# Designing a minibinder against Prevotella RuvC

The target is the crossover junction endodeoxyribonuclease RuvC from Prevotella.

Target sequence: MKVLGIDPGKGGGLAVIDSESHEVIDVTAMPETLADISDFVERHKDAQCAYIEIVHSMPKQGVSSTFTFGQFYGYVQMAVACHKIRCIDVLPSKWQTALSVKSKKDESYTQHKTRLKGKAQQLFPKTKVTLKNADALLIAEYGRMKENGSL

Starting binder sequence: DRSLLLRLFEVMMEVYSRRGYLKSPEDFRRFARDFIEIYEKFSPSASSDEEFIRRFIDYYERNFLR

Structure prediction before any mutation:
């Protein structure tokens, strides 16, 4: 069974894991265009489900614009819905708690992102984990655990 | 045609975002789902891209923005 994990926004990523073998089938930083995002999802249209992180408010700054974040959020939602893949929304707190990677008191944003990357690399030792693709891999792992009944 | 679907989606999303109707992430999520529903409803009977766009706008604004 393939599980698709999505860290939305231009700075996010897409990941696909096999829940039976626990292998990473595919992973990428968020492609720059809707066409490329759609192509990635189409190559994995046999996925049983997609887990996408819920975002309740737009990023304030540090990204190009509020529209750019919403634009990419719409892109991933469109790509998944276009192939009728069952989509499950997940809060950051839910998948981080399940994987024991919630931020710690006095942990900086950068320190937390590095620890998330480390966790993803530990779970998927054969994959080149980056700061951009780590969250998508962890979201896909959360999805695997949910679909397998481990949660 | 998937290429046409994707191009229409990008255009219409930008239009409604510029009009101020797409502000939150949930707005973009709902728009994507509504777009696909409307596309599937009207694209088989549309004689042109222009006709589809008009029917989309009329339907979406009557049913979503009320």
């Amino acid at each position: 069974m393939k599980v698709l994990g999505i860290d939305p926004g231009k700075g996010g990523g897409l990941a696909v894991i096999d829940s039976e073998s626990h292998e990473v089938i595919d992973v990428t930083a968020m492609p720059e265009t809707l066409a490329d995002i759609s192509d990635f999802v189409e190559r994995h249209k046999d996925a049983q489900c997609a887990y996408i992180e819920i975002v309740h408010s737009m990023p304030k700054q540090g990204v190009s614009s509020t529209f750019t974040f919403g634009q990419f959020y719409g892109y991933v939602q469109m790509a998944v819905a276009c192939h009728k893949i069952r989509c499950i929304d997940v809060l950051p707190s839910k998948w981080q708690t399940a994987l024991s990677v919630k931020s710690k008191k006095d942990e900086s944003y950068t320190q937390h992102k590095t620890r998330l990357k480390g966790k993803a690399q530990q779970l998927f030792p054969k994959t080149k984990v980056t700061l951009k693709n780590a969250d998508a891999l962890l979201i896909a792992e959360y999805g695997r655990m949910k679909e397998n009944g481990s949660l | 045609d998937r290429s046409l679907l994707l191009r229409l989606f990008e255009v219409m999303m930008e239009v409604y975002s510029r009009r101020g109707y797409l502000k939150s992430p949930e707005d973009f999520r709902r728009f994507a789902r509504d777009f696909i529903e409307i596309y599937e409803k009207f694209s088989p009977s549309a004689s042109s891209d222009e006709e589809f766009i008009r029917r989309f706008i009329d339907y979406y604004e009557r049913n979503f923005l009320r």

All structures and effects on binding described here are computed, not measured.

1. What happens with Phe28Gln, in the binder's second helix? Prediction: The mutant ranks far lower than the starting design, which remains the baseline, the best design so far. Phe28 rests against the target's Met58, Phe67 and Gly70, whereas the glutamine mutant has no reliable binding pose. A polar amide is probably a poor replacement for an aromatic ring on this nonpolar patch.

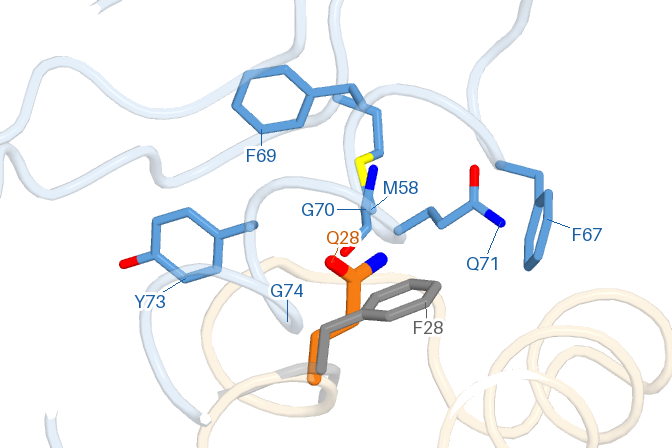
Phe28Gln, overlaid on the earlier pose, with the old side chain gray, the new one orange and target residues, including Met58, Phe67 and Gly70, blue. The close-ups each come from a single predicted structure, whose polar contacts are dashed; the description keeps to bonds found in a majority of the models.

2. How does Phe9His, in the first helix, compare? Prediction: It ranks far lower. Phe9 lies against the target's Gly74, Tyr75 and Met78, and with histidine the binder cannot be placed with confidence. Histidine keeps a ring but is smaller and more polar, which suggests that a ring alone is not enough.

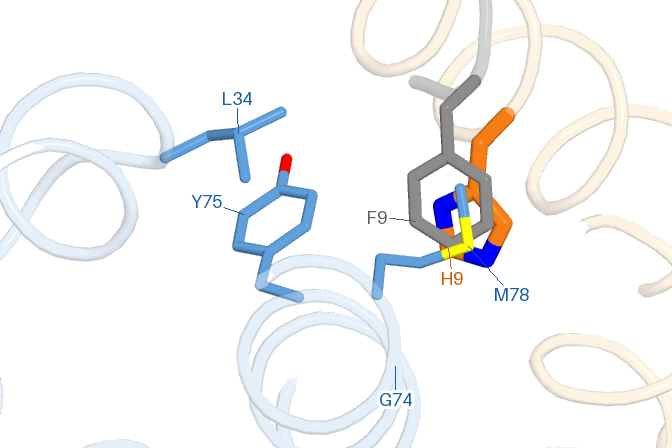
Phe9His beside target Leu34, Gly74, Tyr75 and Met78.

3. What does Arg2His do at the start of the first helix? Prediction: The ranking is about the same, and the baseline stands. Arg2 only grazes the target's Ser38, Glu42 and His83, and histidine just brushes its Cys82 and His83. Binder Phe9 gains contact with target Leu34. Trading one marginal set of contacts for another seems to matter little.

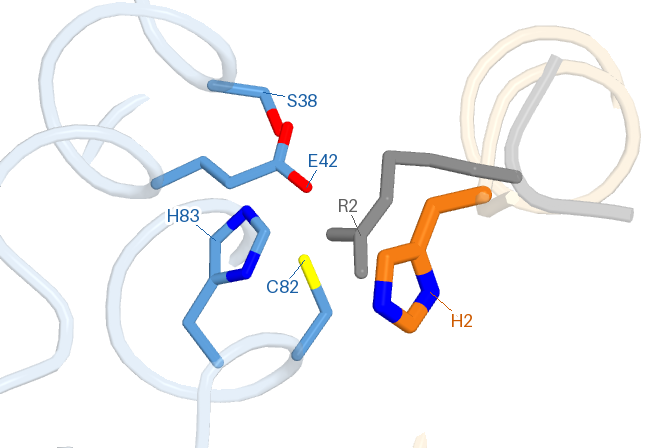
Arg2His with target Ser38, Glu42, Cys82 and His83.

4. What follows from Arg2Met, Met13Ala and Ser17Gly, all in the first helix? Prediction: The mutant ranks roughly level with the baseline and is not adopted. Met2 settles against target Cys82, Ala13 gives up methionine's contacts with target Gln71 and Tyr75, and Gly17 scarcely reaches target Phe67, which serine touched. Binder Phe9 picks up target Leu34, while binder Glu10 loses its hydrogen bond to target Tyr75. Gains and losses may cancel, or each may be small.

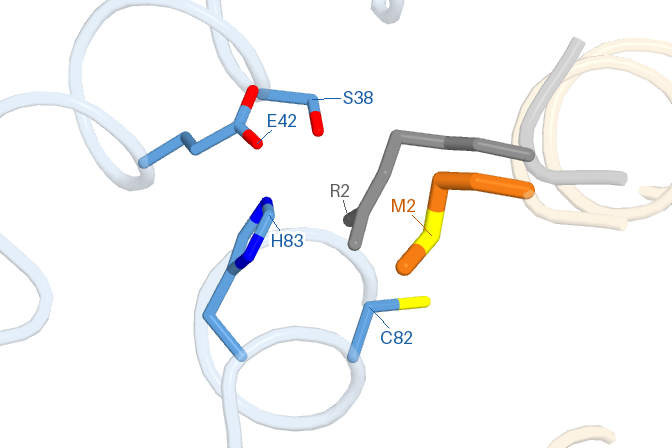
Arg2Met with target Ser38, Glu42, Cys82 and His83.

5. How does Ile36Val fare in the second helix? Prediction: It ranks higher and becomes the baseline, so Val36 is carried forward. Isoleucine touches the target's Met78 and Ala81, while valine touches its Ala81 and Cys82. Valine is still branched and hydrophobic but has one carbon fewer, and may fit more comfortably against this target helix.

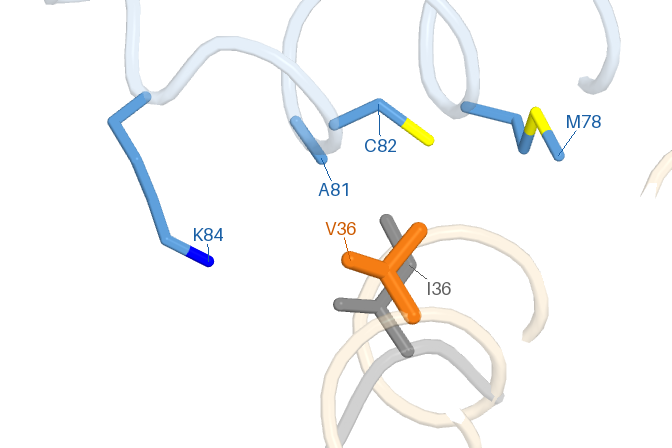
Ile36Val near target Met78, Ala81, Cys82 and Lys84.

6. What about Val36Phe at the same position? Prediction: This mutant ranks far lower than the new baseline. The ring keeps valine's contacts with target Ala81 and Cys82 and also reaches target Met78, which gains binder Phe35 as a partner but loses binder Leu6. The added bulk plausibly disturbs the surrounding packing, so touching more residues need not mean a better fit.

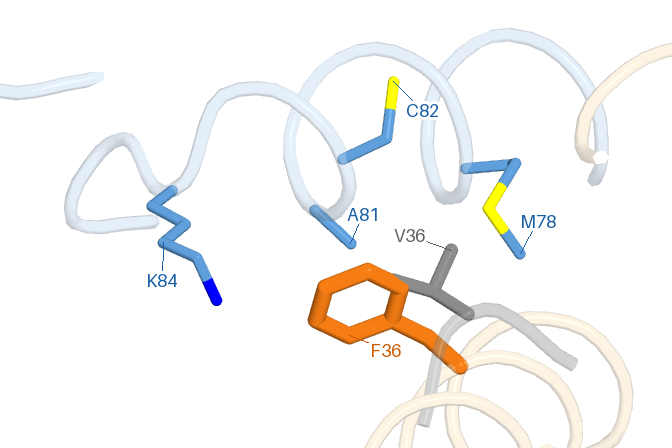
Val36Phe near target Met78, Ala81, Cys82 and Lys84.

7. What is the effect of Glu14Asp in the first helix with Arg29Tyr and Val36Leu in the second? Prediction: Together they rank far lower. The shorter Asp14 nearly loses target Phe67. Tyr29 lies against target Tyr73 and Gln77 but cannot form arginine's salt bridge to target Asp89, and Leu36 keeps target Ala81 while leaving Cys82. Binder Leu6 also parts from target Ala35, Ser38 and Met78. Any of these losses could contribute.

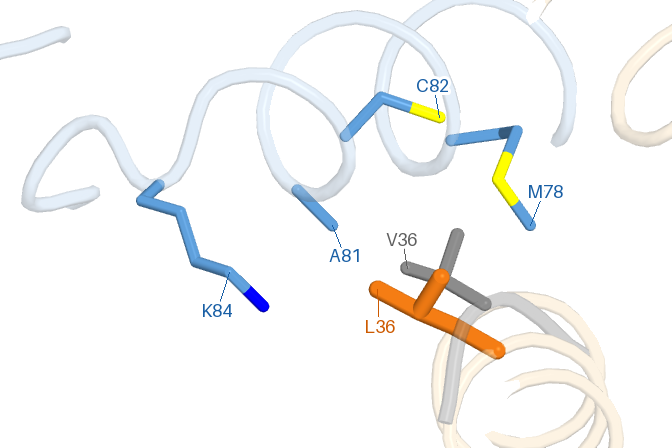
Val36Leu with target Met78, Ala81, Cys82 and Lys84.

8. Where does Phe28Leu place the design? Prediction: It ranks lower than the baseline. Leucine retains target Gly70 and adds Tyr73, but misses the Met58 and Phe67 that the ring covered. Among other changes, binder Arg33 loses its hydrogen bond to target Gln77. Taken with the glutamine mutant, this suggests that position 28 needs both nonpolar character and the reach of a broad ring.

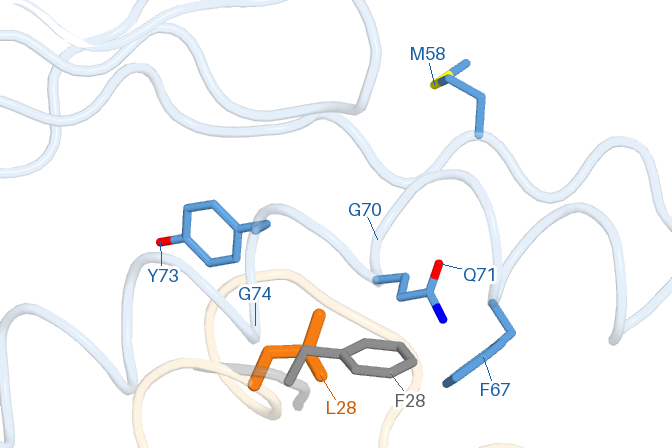
Phe28Leu among target residues including Met58, Phe67, Gly70 and Tyr73.

9. How do Arg2Val, Arg29Phe and Ala32Thr perform together? Prediction: The combination ranks far lower. Val2 touches target Cys82 but lacks the hydrogen bonds that Arg2 makes to target Ser38 and His83 in this baseline. Phe29 trades target Gln77 and the Asp89 salt bridge for target Phe69 and Tyr73. In the second helix, Ala32 nestles against target Gly74, Gln77 and Met78, of which threonine keeps only Gly74. The pose shifts, perhaps through crowding or lost polar anchors.

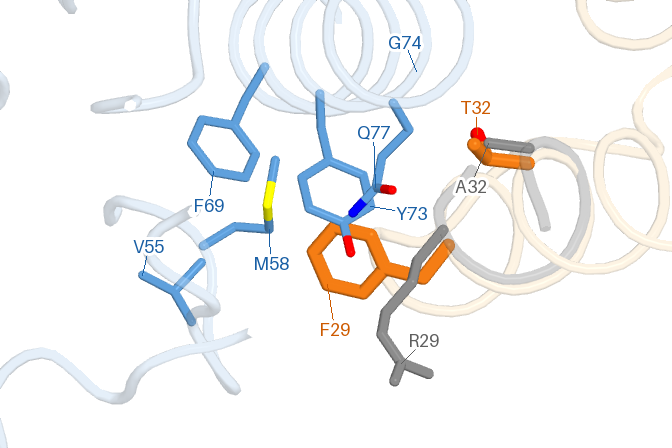
Arg29Phe and Ala32Thr, with the old binder overlaid on the new pose, near target Phe69, Tyr73, Gly74 and Gln77.

10. What happens with Leu5Phe, Leu6Trp and Phe9Ile in the first helix? Prediction: The design ranks lower. Phe5 loses leucine's contact with target Met78. Trp6 keeps target Leu34, Ala35 and Ser38, hydrogen-bonds to that serine, and exchanges Met78 for Cys82. Ile9 meets target Leu34 and Met78 but leaves Gly74 and Tyr75. The binder shifts, and its Glu10 no longer hydrogen-bonds to target Tyr75. The new contacts apparently do not make up for the old.

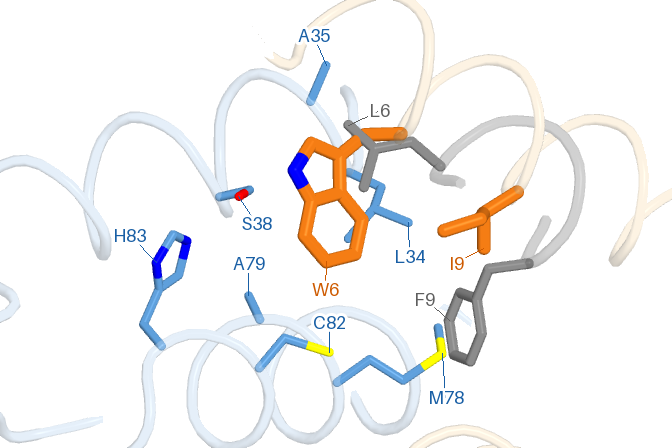
Leu6Trp and Phe9Ile with target residues including Leu34, Ser38, Met78 and Cys82.

11. How does a mutant carrying Arg2Thr, Leu5Phe and Phe9Asn compare? Prediction: It ranks far lower. Thr2 has no lasting contact to replace arginine's hydrogen bonds, while Phe5 this time reaches target Met78 and Cys82. Asn9 touches only target Leu34, abandoning Gly74, Tyr75 and Met78. Given the histidine result, losing Phe9 is a likely cause, though it is not isolated here.

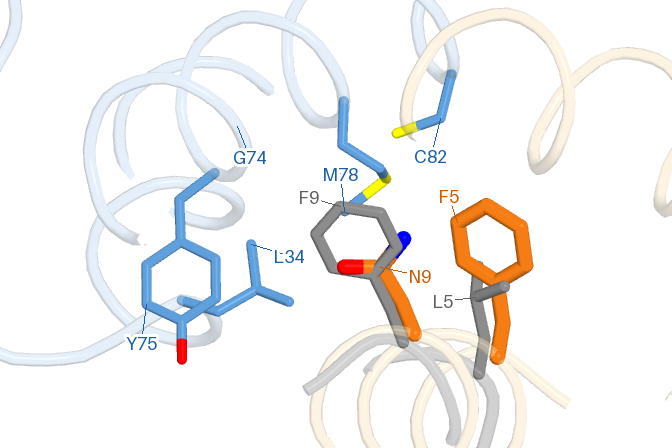
Phe9Asn and Leu5Phe beside target Leu34, Gly74, Tyr75, Met78 and Cys82.

12. What comes of combining Leu5Glu, Phe9Ile and Phe28Leu? Prediction: The result ranks far lower. No dependable pose emerges, so the new contacts are unknown. The substitutions put a charge where Leu5 met target Met78 and remove two rings from the interface, which together probably erodes its hydrophobic center.

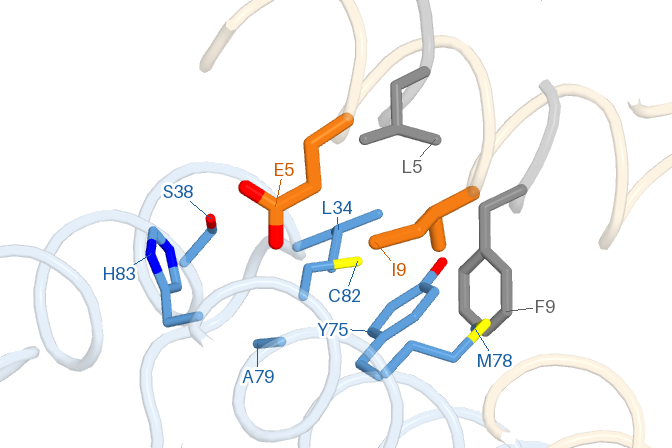
Phe9Ile and Leu5Glu with target residues including Leu34, Tyr75, Met78 and Cys82.

13. What do Glu10Phe, Glu14Asp and Phe35Ile do? Prediction: With these, the design ranks far lower. In the baseline, Glu10 touches target Leu34 and hydrogen-bonds to target Tyr75, Glu14 leans on target Phe67, and Phe35, in the second helix, has no stable target contact. The mutant's placement is uncertain. Phenylalanine cannot supply that hydrogen bond, and Ile35 might alter the binder's own packing, but the effects cannot be separated.

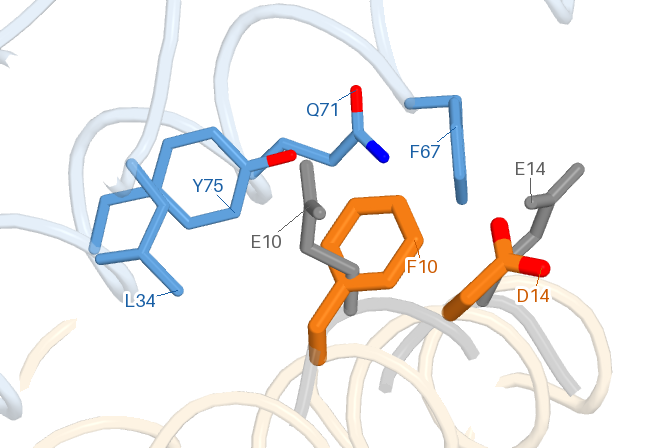
Glu10Phe and Glu14Asp near target Leu34, Phe67, Gln71 and Tyr75.

14. How does the design respond to Leu6Val, Phe9Ile and Ala32Ile? Prediction: It ranks far lower. All three positions normally touch target Met78, and the mutant yields no convincing complex. Every replacement is hydrophobic, so shape is the likelier problem: positions 6 and 9 lose reach while position 32 gains bulk close to the target helix.

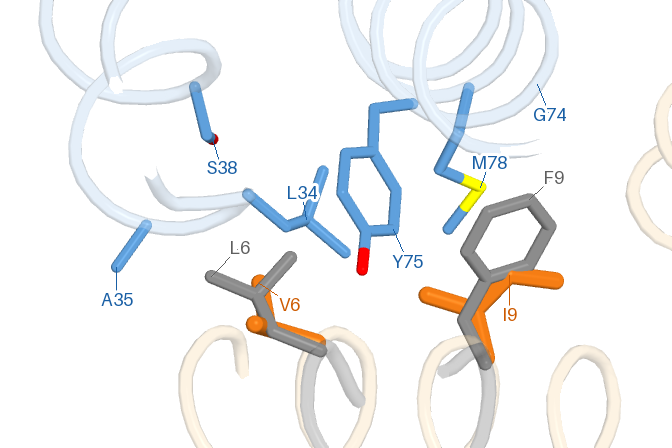
Leu6Val and Phe9Ile with target residues including Leu34, Ala35, Tyr75 and Met78.

15. What is the outcome of Phe9Lys alone? Prediction: The lysine mutant ranks far lower. Its position on the target cannot be assigned reliably. A flexible, charged side chain seems ill suited to the surface of target Gly74, Tyr75 and Met78, where glycine's lack of a side chain may leave room for a flat ring.

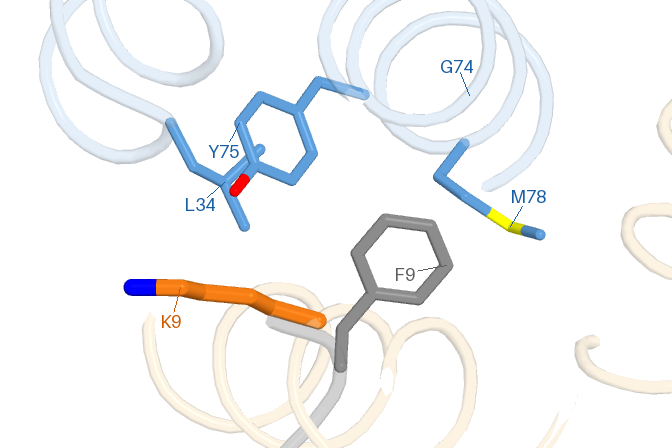
Phe9Lys beside target Leu34, Gly74, Tyr75 and Met78.

16. What about Lys23Met, in the loop between the binder's first two helices? Prediction: This substitution ranks far lower. Lysine only skims target Met58, and methionine makes no persistent target contact. Elsewhere some contacts form, such as binder Leu22 with target Thr66, and others break, including the hydrogen bond from binder Glu10 to target Tyr75. The local contacts do not explain so large a drop.

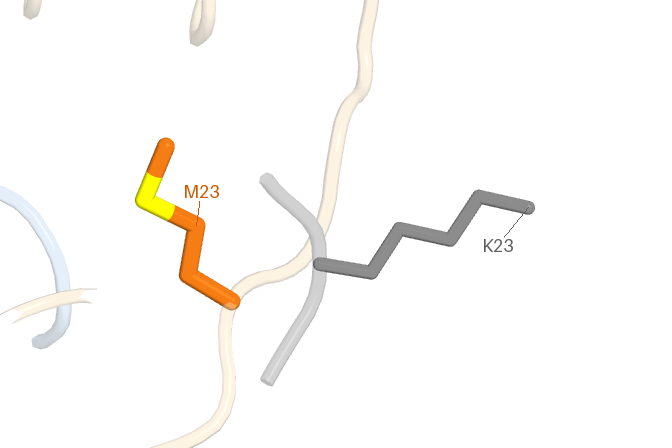
Lys23Met, with no target residue near enough to be drawn.

17. How does Leu6Asp fare? Prediction: It ranks lower. Leucine spans the target's Leu34, Ala35, Ser38 and Met78, whereas aspartate retains only Leu34. The hydrogen bond between binder Glu10 and target Tyr75 also disappears. A short, charged side chain presumably cannot bridge this mostly nonpolar surface as leucine does.

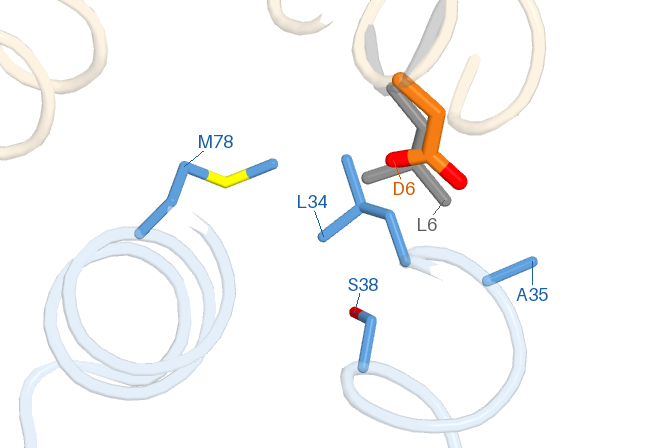
Leu6Asp with target Leu34, Ala35, Ser38 and Met78.

18. What follows from Ser17Tyr in the first helix with Pro25Leu and Arg33Trp in the second? Prediction: The mutant ranks higher, and all three substitutions enter the baseline. Tyr17 touches target Phe67, as serine did. Leu25 gives up proline's contacts with target Val55, His56 and Ser57, keeps Met58 and Tyr73, and adds Phe69. Trp33 preserves the hydrogen bond to target Gln77 and now also lies across Gln77, Val80 and Ala81, although binder Ala32 loses target Gly74. Broader hydrophobic coverage may explain the gain, but no single substitution can take the credit.

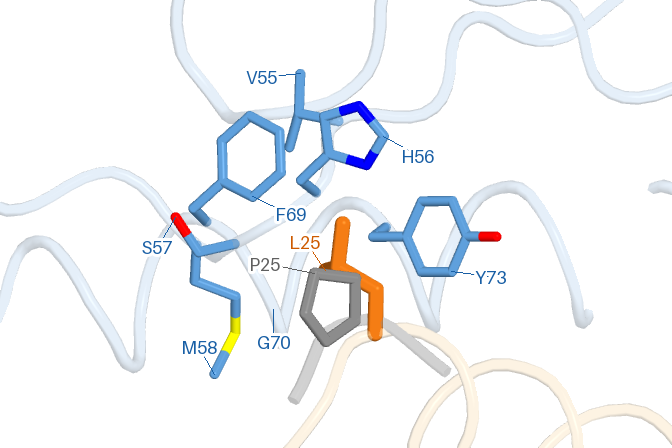
Pro25Leu among target residues including Val55, Met58, Phe69 and Tyr73.

19. Where do Phe9Arg, Tyr17Met and the loop substitution Ser24Val place the design? Prediction: It ranks far lower than the updated baseline. Beforehand, Phe9 covers target Gly74, Tyr75 and Met78, Tyr17 meets target Phe67, and Ser24 hardly reaches target Met58. Afterward there is no trustworthy pose. The charge at position 9 is a plausible cause, as with lysine, though the other substitutions may contribute.

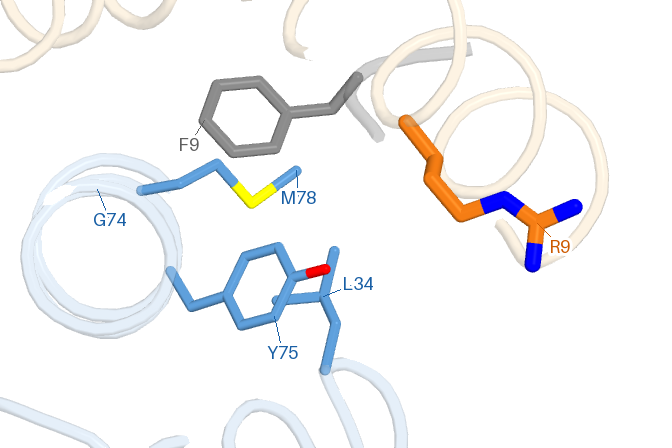
Phe9Arg, overlaid on the earlier pose, beside target Leu34, Gly74, Tyr75 and Met78.

The best design overall is mutant 18, which carries Ser17Tyr, Pro25Leu, Arg33Trp and Ile36Val. It ranks far higher than the starting design, and its interface is predicted with confidence.

Final binder sequence: DRSLLLRLFEVMMEVYYRRGYLKSLEDFRRFAWDFVEIYEKFSPSASSDEEFIRRFIDYYERNFLR

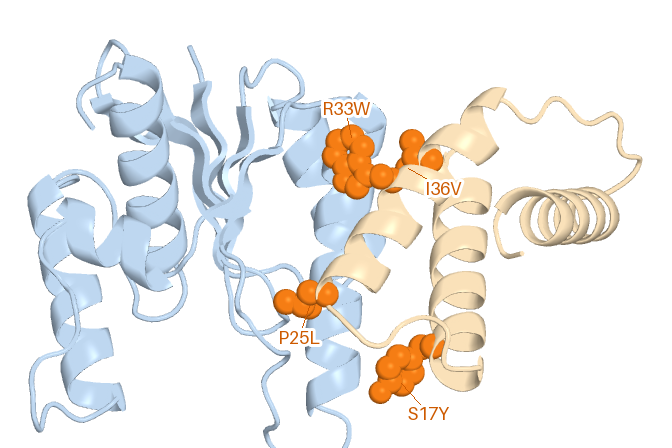
The whole final complex, with the target pale blue, the binder pale orange and the side chains that differ from the start as orange spheres.

For this target, the predictions favor two binder helices laying hydrophobic side chains along the target helix that runs from Phe67 to His83. The clearest preferences are for phenylalanine at binder position 9, over target Gly74, Tyr75 and Met78, and at position 28, over target Met58, Phe67 and Gly70. Every mutant that replaces either ring ranks lower. Binder Leu5, Leu6 and Ala32 gather around target Met78, and at position 36 the compact valine is preferred to isoleucine or phenylalanine. Tyr17, Leu25 and Trp33 are favored as a set.

Around this center, the best model keeps hydrogen bonds from binder Arg2, Glu10 and Trp33 to target Ser38, Tyr75 and Gln77, respectively, and salt bridges from binder Arg29 and Glu40 to target Asp89 and Lys84. Their individual worth is less certain, and position 2 tolerates histidine in the starting design. The predictions argue against polar or charged residues at binder positions 6, 9 and 28, aliphatic replacements for the two central rings, and extra bulk at position 36. They also favor keeping the binder's loop Lys23 over methionine, even though it has almost no contact with the target.